Client: Which surface of the target does this binder cover?

Consultant: A patch of loops and helices around a pair of cysteines, where leucines and prolines lie among charged side chains. The target is a glutaredoxin family protein from Synechococcaceae, and the binder is a 93-residue minibinder.

Client: Here is the target: MALTLVLFSRTGCCLCQQLEQRLRRLELPWPLEVRRIDADPALRLRYDLEVPVLAAADPGSGGWRDLPRPSPRLQGEALGRWLERAMATAAQARLGPPSSD

And the starting binder: DFFDDFDDFDEDDYDEIMEWIKREGRNIEREAKKMGNDSPVNIAQDLFQLARFEFRSKKIISEGARIIMKAVKPILSPSEYRDLAERIKKYLQ

Folding the sequences together gives this model.
């Protein structure tokens, strides 16, 4: 699957920057896209006080699914393995039985 | 203000929350200085976000929010304070 790993962020968010740095230190098998919520009222409504949020995005559809929140202490290879499991689960949700039509 | 109305809380939990806030607040401030952005609003928001991850009960998270907002009230403008308080209160409902 050609999913994108998305990080929702805001200006001035130290937790967001720390997670981005930890992600960029990894050799991820997906592109990483950072999306800032500051200028988008719909994103602010959804993600205000929630950032940082990781999501799996389908570039073909423009949709995305939020991933679980990783521990703020998770890093390195352990973070990479956690991401692989989270992204695989998100991919299965898209490819599983189409219960939502 | 909205957070001044919270009443009774177990004093043992309060001390633990306060110690956590002091420790994590110092860590966040240090990192914010590296970013060149150590505004009190951003630090308070980050600390609240971390508290939501760390604490498992809505009651404890609410007390943590109260402590954070009380600490930042003197250094935020009135409009900054009310905006942040309303956003946090909305999350805690």
């Amino acid at each position: 699957m050609a999913l994108t790993l998305v990080l929702f962020s805001r200006t001035g968010c130290c937790l967001c920057q720390q997670l981005e740095q930890r992600l960029r230190r990894l050799e991820l098998p997906w592109p990483l896209e950072v999306r800032r919520i500051d200028a988008d009222p719909a994103l602010r409504l959804r993600y205000d006080l929630e950032v940082p949020v990781l999501a799996a995005a389908d570039p073909g559809s423009g949709g995305w699914r939020d991933l679980p929140r990783p521990s703020p202490r998770l890093q390195g290879e352990a973070l990479g393995r956690w991401l692989e499991r989270a992204m695989a689960t998100a991919a299965q949700a898209r490819l599983g039985p189409p219960s939502s039509d | 203000d909205f957070f001044d109305d919270f009443d009774d809380f177990d004093e043992d939990d309060y001390d633990e929350i306060m110690e956590w806030i002091k420790r994590e607040g110092r860590n966040i401030e240090r990192e914010a200085k590296k970013m060149g952005n150590d505004s009190p609003v951003n630090i308070a928001q980050d600390l609240f976000q971390l508290a939501r991850f760390e604490f498992r009960s809505k009651k404890i998270i609410s007390e943590g929010a109260r402590i954070i907002m009380k600490a930042v009230k003197p250094i935020l403008s009135p409009s900054e304070y009310r905006d942040l308080a309303e956003r946090i209160k909305k999350y805690l409902q």

How should I read the outcomes?

Consultant: Every structure and outcome reflects a computed picture of the interface, not an experiment. Each trial is compared with the parent, the best design up to that point.

Client: The first trial changes binder Tyr91 to Val, in helix 4. What happens?

Consultant: It is predicted to be neutral, so the parent stays. Tyrosine rests against target Leu49 and Glu50 and hydrogen-bonds to the latter. Valine keeps only the Leu49 contact, suggesting that the hydrogen bond adds little.

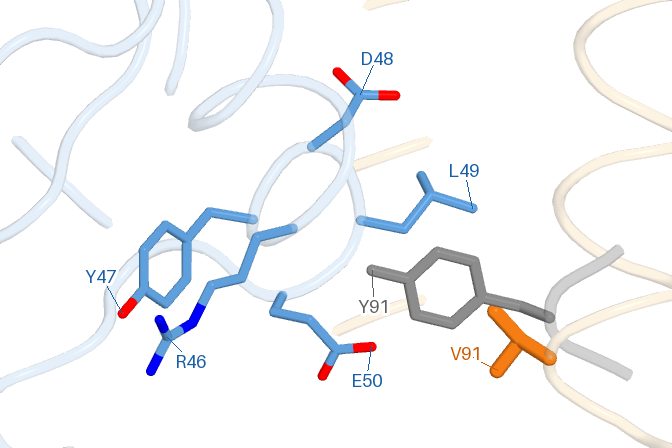
Binder Tyr91 to Val near target Asp48, Leu49 and Glu50, with the old side chain gray, the new one orange and target residues blue. Each close-up shows one of several predicted models, with close polar atoms joined by dashes; the text follows the consensus of the predictions, so the two can differ.

Client: What about Gln45 to Lys with Glu54 to Gln, both in binder helix 2?

Consultant: The calculation favors the pair, which becomes the parent. Gln45 touches target Leu49; lysine also reaches Arg10 and forms a salt bridge with Asp48. Binder position 54 loses a faint contact with target Arg73. The bridge may outweigh repulsion from Arg10, though neither change is tested alone.

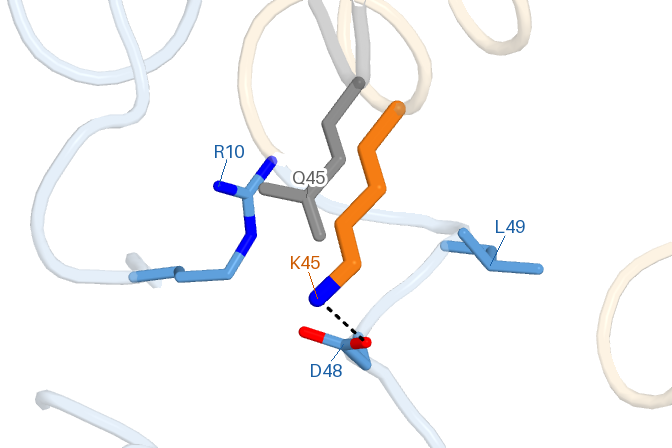
Binder Gln45 to Lys, with target Arg10, Asp48 and Leu49.

Client: And Asn37 to Leu in a binder loop, with Phe53 to Trp in helix 2?

Consultant: Predicted affinity is about the same, and neither is kept. Either loop residue touches target Gly12. The larger ring trades target Arg69 for Pro52 while holding Pro72, and binder Met35 leaves Gly12, so contacts mostly seem to be rearranged.

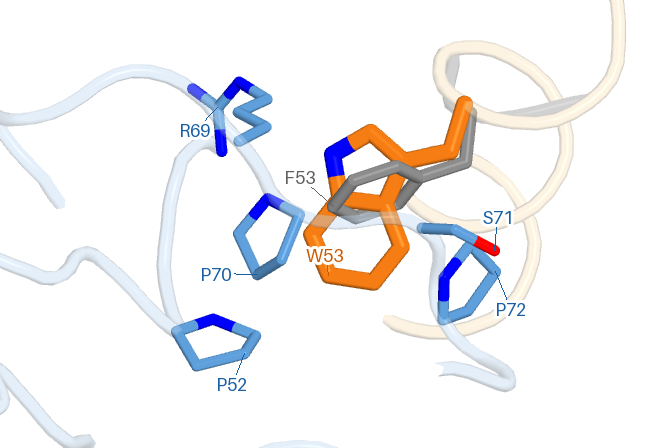
Binder Phe53 to Trp, with target Pro52, Arg69 and Pro72.

Client: How does binder Asn42 to Arg, in helix 2, fare?

Consultant: It is strongly disfavored by the calculation and dropped. Asparagine hydrogen-bonds to target Arg10 and lies against Gly12, whereas the variant cannot be placed reliably. A long, positive side chain probably crowds and repels Arg10.

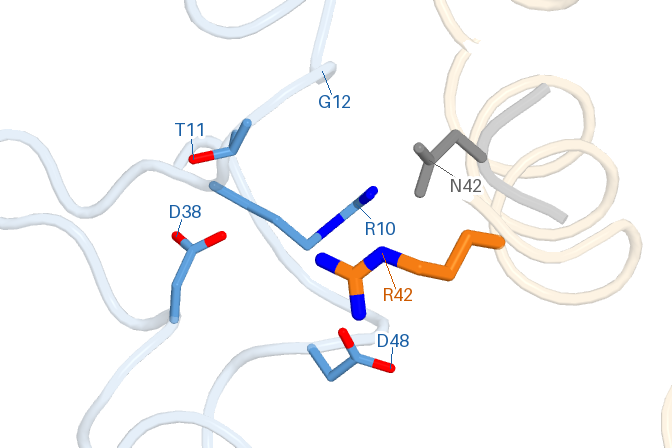
Binder Asn42 to Arg, with target Arg10, Thr11 and Gly12.

Client: What does binder Tyr91 to Lys do?

Consultant: It is expected to enhance affinity and joins the parent. Like tyrosine, lysine lies against target Leu49 and Glu50, but it adds a salt bridge to Glu50. Complementary charge appears more useful than a ring at this acidic spot.

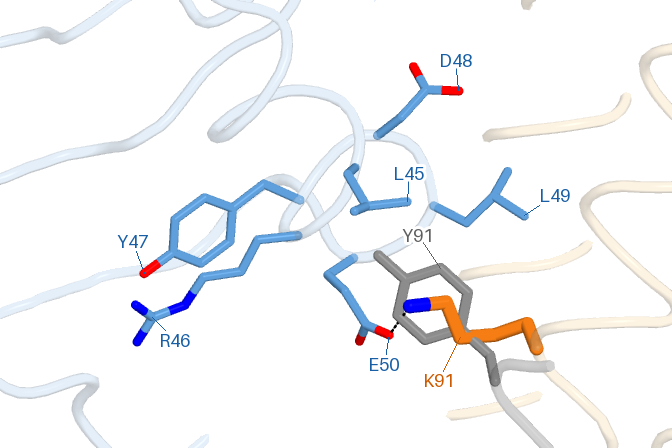
Binder Tyr91 to Lys, with target Asp48, Leu49 and Glu50.

Client: Next is Gln49 to Tyr in binder helix 2, with Ile75 to Phe in helix 3.

Consultant: Together they are predicted to be beneficial, and both carry forward. Glutamine touches target Leu15 and Glu50, bonding to the Glu50 backbone. Tyrosine also covers Val51, Pro52 and Arg69, and bonds to the Pro52 backbone instead. Binder position 75 has no consistent target contact either way. The ring plausibly fills this largely nonpolar patch better, but its share is not isolated.

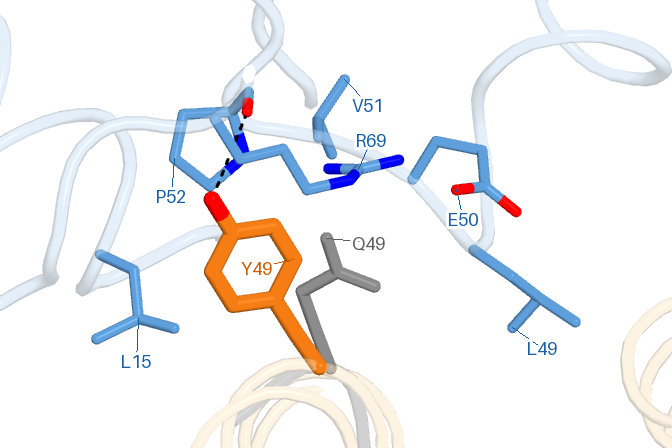
Binder Gln49 to Tyr, with target Leu15, Glu50, Val51, Pro52 and Arg69.

Client: And Leu50 to Glu in binder helix 2, with Ile88 to Arg in helix 4?

Consultant: Expected affinity falls sharply, so the parent stands. Glutamate still meets target Leu15 and Pro72, but puts a charge against nonpolar groups, which is probably costly. Arginine only grazes target Leu49, where isoleucine sits snugly. Other contacts shift too, and either change could be responsible.

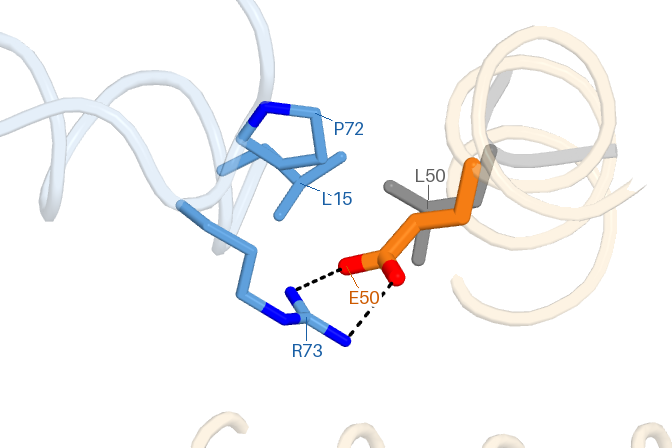
Binder Leu50 to Glu, with target Leu15, Pro72 and Arg73.

Client: What comes of binder Asn42 to His?

Consultant: The calculation is indifferent, and Asn42 stays. Histidine preserves both the hydrogen bond to target Arg10 and the Gly12 contact, so a fairly compact polar side chain seems sufficient.

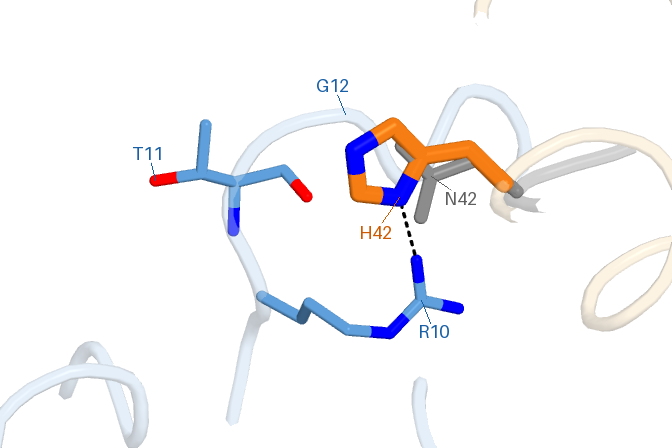
Binder Asn42 to His, with target Arg10, Thr11 and Gly12.

Client: And binder Lys45 to Asn?

Consultant: This is predicted to be strongly deleterious and is not kept. Asparagine still touches target Arg10 and Leu49 but loses Asp48. Backbone hydrogen bonds gained elsewhere apparently cannot replace a salt bridge from this position.

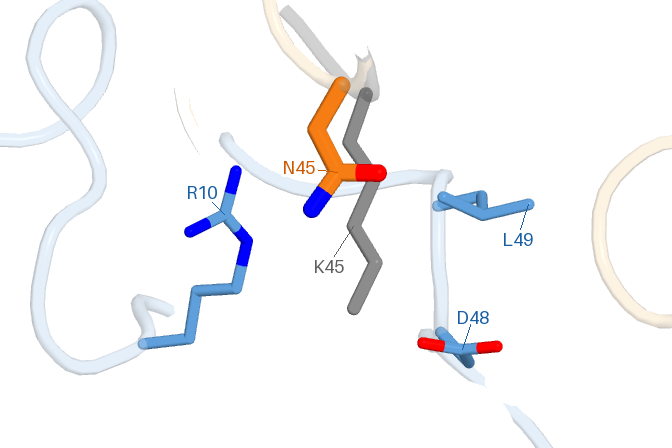
Binder Lys45 to Asn, with target Arg10, Asp48 and Leu49.

Client: How about Glu31 to Tyr in binder helix 1, with Gly64 to Ala in helix 3?

Consultant: That variant is favored by the calculation and takes over as parent. Glutamate touches only target Cys14; tyrosine extends across Gln17 and Gln18 and hydrogen-bonds to Gln21. Binder Ile28 now meets Cys14, while binder Met35 leaves Cys14 and Gln17. The broader coverage may help, but so may alanine, which makes no lasting target contact yet could steady its helix.

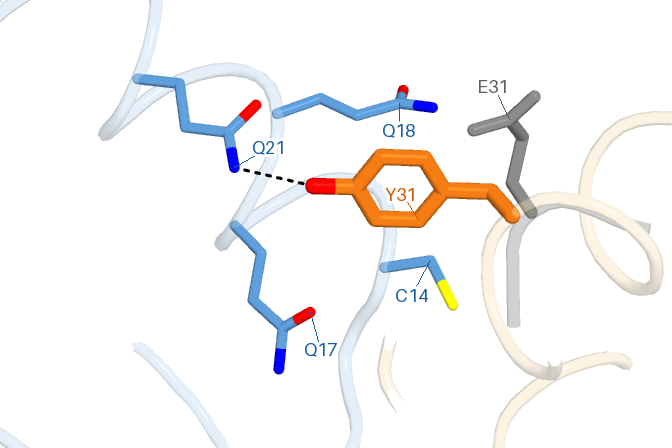
Binder Glu31 to Tyr, with target Cys14, Gln17, Gln18 and Gln21.

Client: What about binder Ile28 to Leu, also in helix 1?

Consultant: It is predicted to be beneficial and is adopted. Isoleucine rests on target Cys14, whereas leucine merely brushes Cys14 and Leu15. Binder Asn42 gains a hydrogen bond to the target Thr11 backbone, but the contacts do not clearly explain the gain.

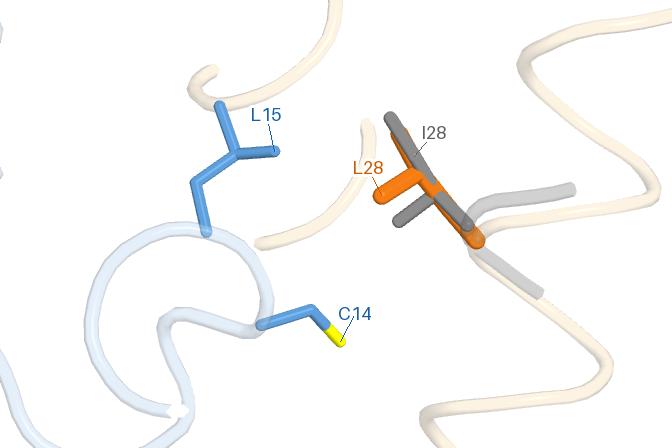
Binder Ile28 to Leu, with target Cys14 and Leu15.

Client: And binder Asp46 to Leu, in helix 2?

Consultant: The calculation strongly disfavors it, so Asp46 remains. Aspartate forms a salt bridge with target Arg10, hydrogen-bonds to the Cys14 backbone and touches Leu15. Leucine can make neither polar interaction, which may be why the variant has no dependable binding position.

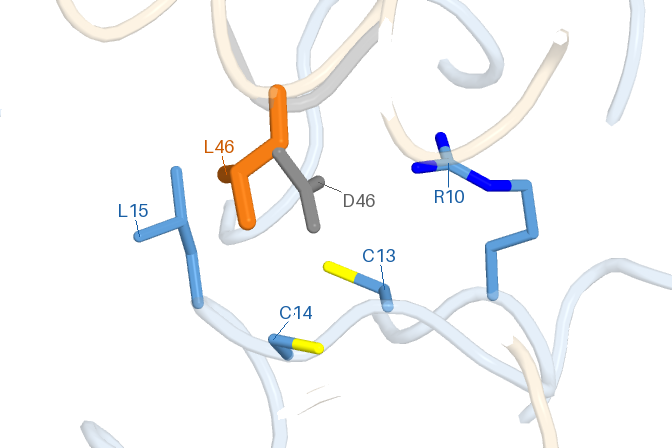
Binder Asp46 to Leu, overlaid on the parent's pose, with target Arg10, Cys14 and Leu15.

Client: What if binder Asp46 to Glu comes with Tyr49 to Ala?

Consultant: That is expected to reduce affinity, and both are dropped. Glutamate bonds to the backbone of target Cys14 and Leu15 but loses the Arg10 bridge. Alanine gives up the ring's broad coverage and just skims target Leu49 and Val51. Either loss could matter.

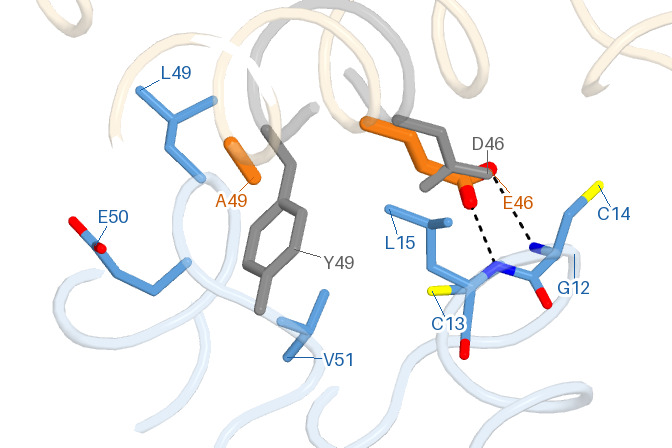
Binder Asp46 to Glu and Tyr49 to Ala, with target Cys14, Leu15, Leu49 and Val51.

Client: And binder Lys45 to Asn with Asp46 to His?

Consultant: The pair is predicted to be highly deleterious, leaving the parent in place. No trustworthy pose emerges. The likely cost is removing the charges that pair with target Asp48 and Arg10; Asn45 alone is already strongly disfavored in an earlier parent.

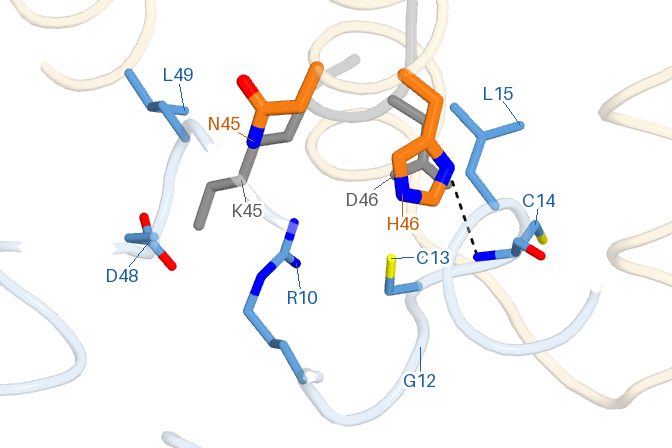
Binder Lys45 to Asn and Asp46 to His, with target Arg10, Cys14 and Asp48.

Client: How do binder Asp46 to Phe and Phe53 to Ala fare together?

Consultant: They are expected to reduce affinity greatly and are discarded. The binder's placement becomes uncertain. It lacks both the aspartate's polar bonds and the ring that covers target Pro70, Ser71 and Pro72, and their effects cannot be separated.

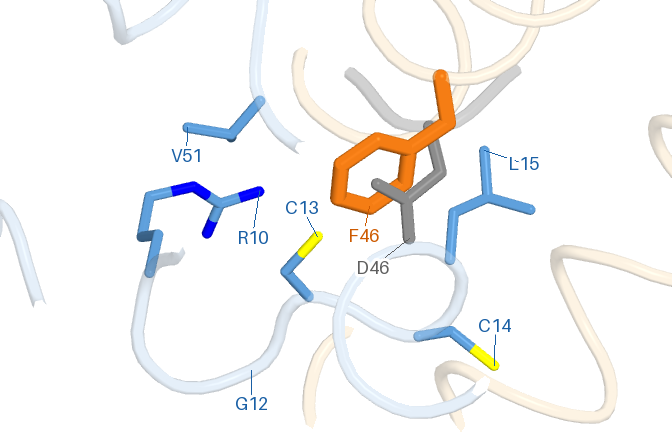
Binder Asp46 to Phe, with target Arg10, Cys14 and Leu15.

Client: What about binder Lys45 to Glu?

Consultant: The prediction is neutral, so lysine stays. Glutamate forms a salt bridge with target Arg10 and sits near the like charge of Asp48, mirroring lysine, while keeping the Leu49 contact. Binder Tyr49 also gains hydrogen bonds. Apparently either charge can find a partner here.

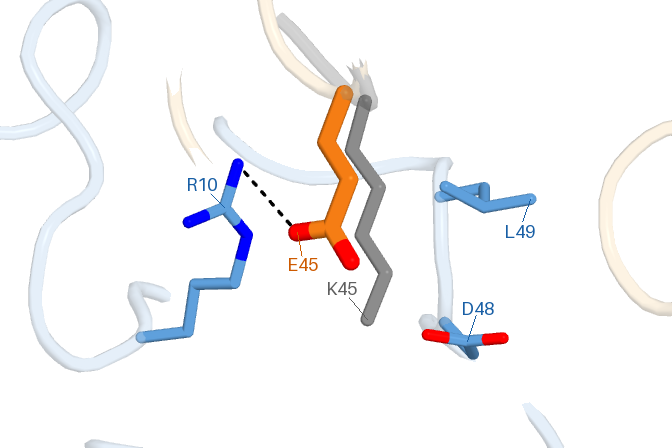
Binder Lys45 to Glu, with target Arg10, Asp48 and Leu49.

Client: And binder Leu28 to His with Asp46 to Ile?

Consultant: This trial is heavily disfavored by the calculation, and nothing carries forward. Histidine, like leucine, only grazes target Cys14 and Leu15. Isoleucine keeps Leu15 but loses the Arg10 bridge and the Cys14 backbone bond, the likelier cause, though not an isolated one.

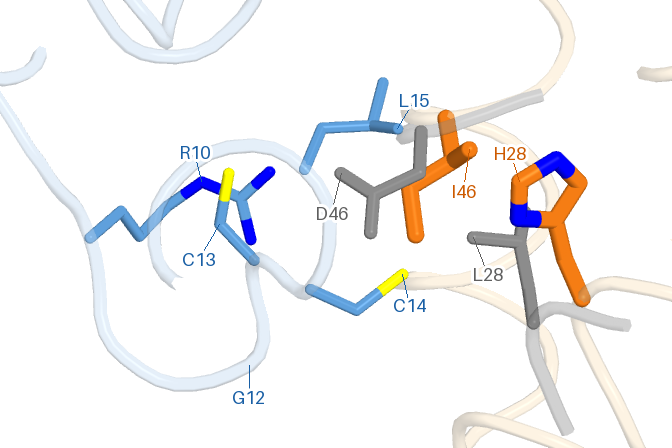
Binder Leu28 to His and Asp46 to Ile, with target Arg10, Cys14 and Leu15.

Client: What of binder Lys45 to Leu, paired with Arg87 to Glu in helix 4?

Consultant: They are predicted to be deleterious and are set aside. Both original residues form salt bridges with target Asp48. Leucine touches only target Arg10, while glutamate keeps Leu49 but brings negative charge beside Asp48. Trading attraction for repulsion plausibly explains the decline.

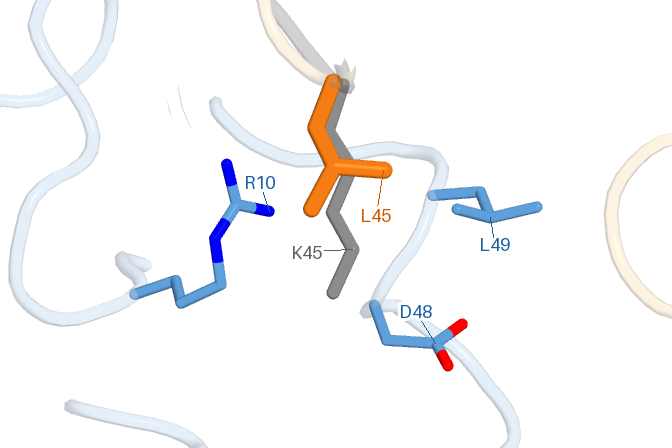
Binder Lys45 to Leu, with target Arg10, Asp48 and Leu49.

Client: And binder Lys45 to Glu with Phe53 to Val?

Consultant: A large loss of affinity is expected, so the parent holds. The variant has no reliable docked arrangement. Since Glu45 alone is neutral, suspicion falls on valine, probably too small to replace the ring across target Pro70, Ser71 and Pro72.

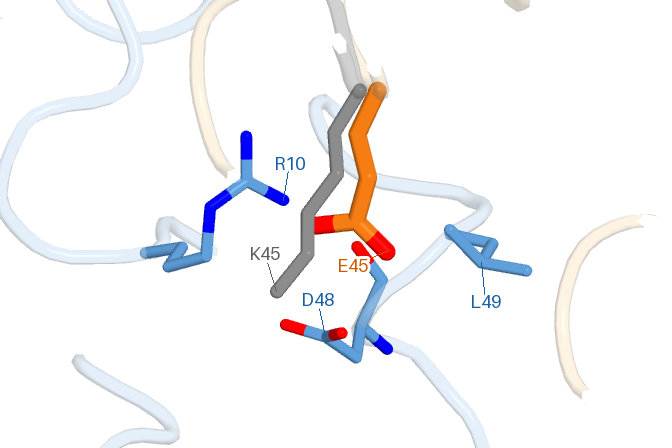
Binder Lys45 to Glu, overlaid on the parent's pose, with target Arg10, Asp48 and Leu49.

Client: Which design is best overall?

Consultant: The parent that emerges from Ile28 to Leu: DFFDDFDDFDEDDYDEIMEWIKREGRNLERYAKKMGNDSPVNIAKDLFYLARFQFRSKKIISEAARIIMKAVKPFLSPSEYRDLAERIKKKLQ

It carries Leu28, Tyr31, Lys45, Tyr49, Gln54, Ala64, Phe75 and Lys91. The calculation strongly favors it over the start and models its interface with confidence.

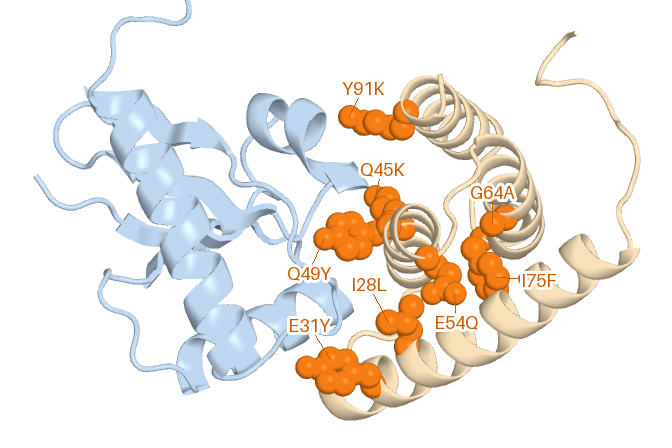
The final complex, with the target pale blue, the binder pale orange and side chains that differ from the start as orange spheres.

Client: So what does this target want from a binder?

Consultant: The predictions favor an interface carried by binder helix 2. Aspartate at 46 engages target Arg10 and the Cys14 backbone, supported by a compact hydrogen-bonding residue at binder position 42 and a salt-bridging one, lysine or glutamate, at 45. Binder Tyr49, Leu50 and an aromatic ring at 53 cover target Leu15 and the prolines. On the flanks, binder Tyr31 lies along target Cys14, Gln17 and Gln18, leucine is preferred to isoleucine at binder position 28, and binder Arg87 and Lys91 pair with target Asp48 and Glu50.

In the binder, the predictions argue against replacing Asp46, or placing arginine at 42 or asparagine at 45. With less certainty, because the changes come in pairs, they also discourage shrinking the rings at 49 and 53, putting charges at 50 and 88, and making 87 acidic.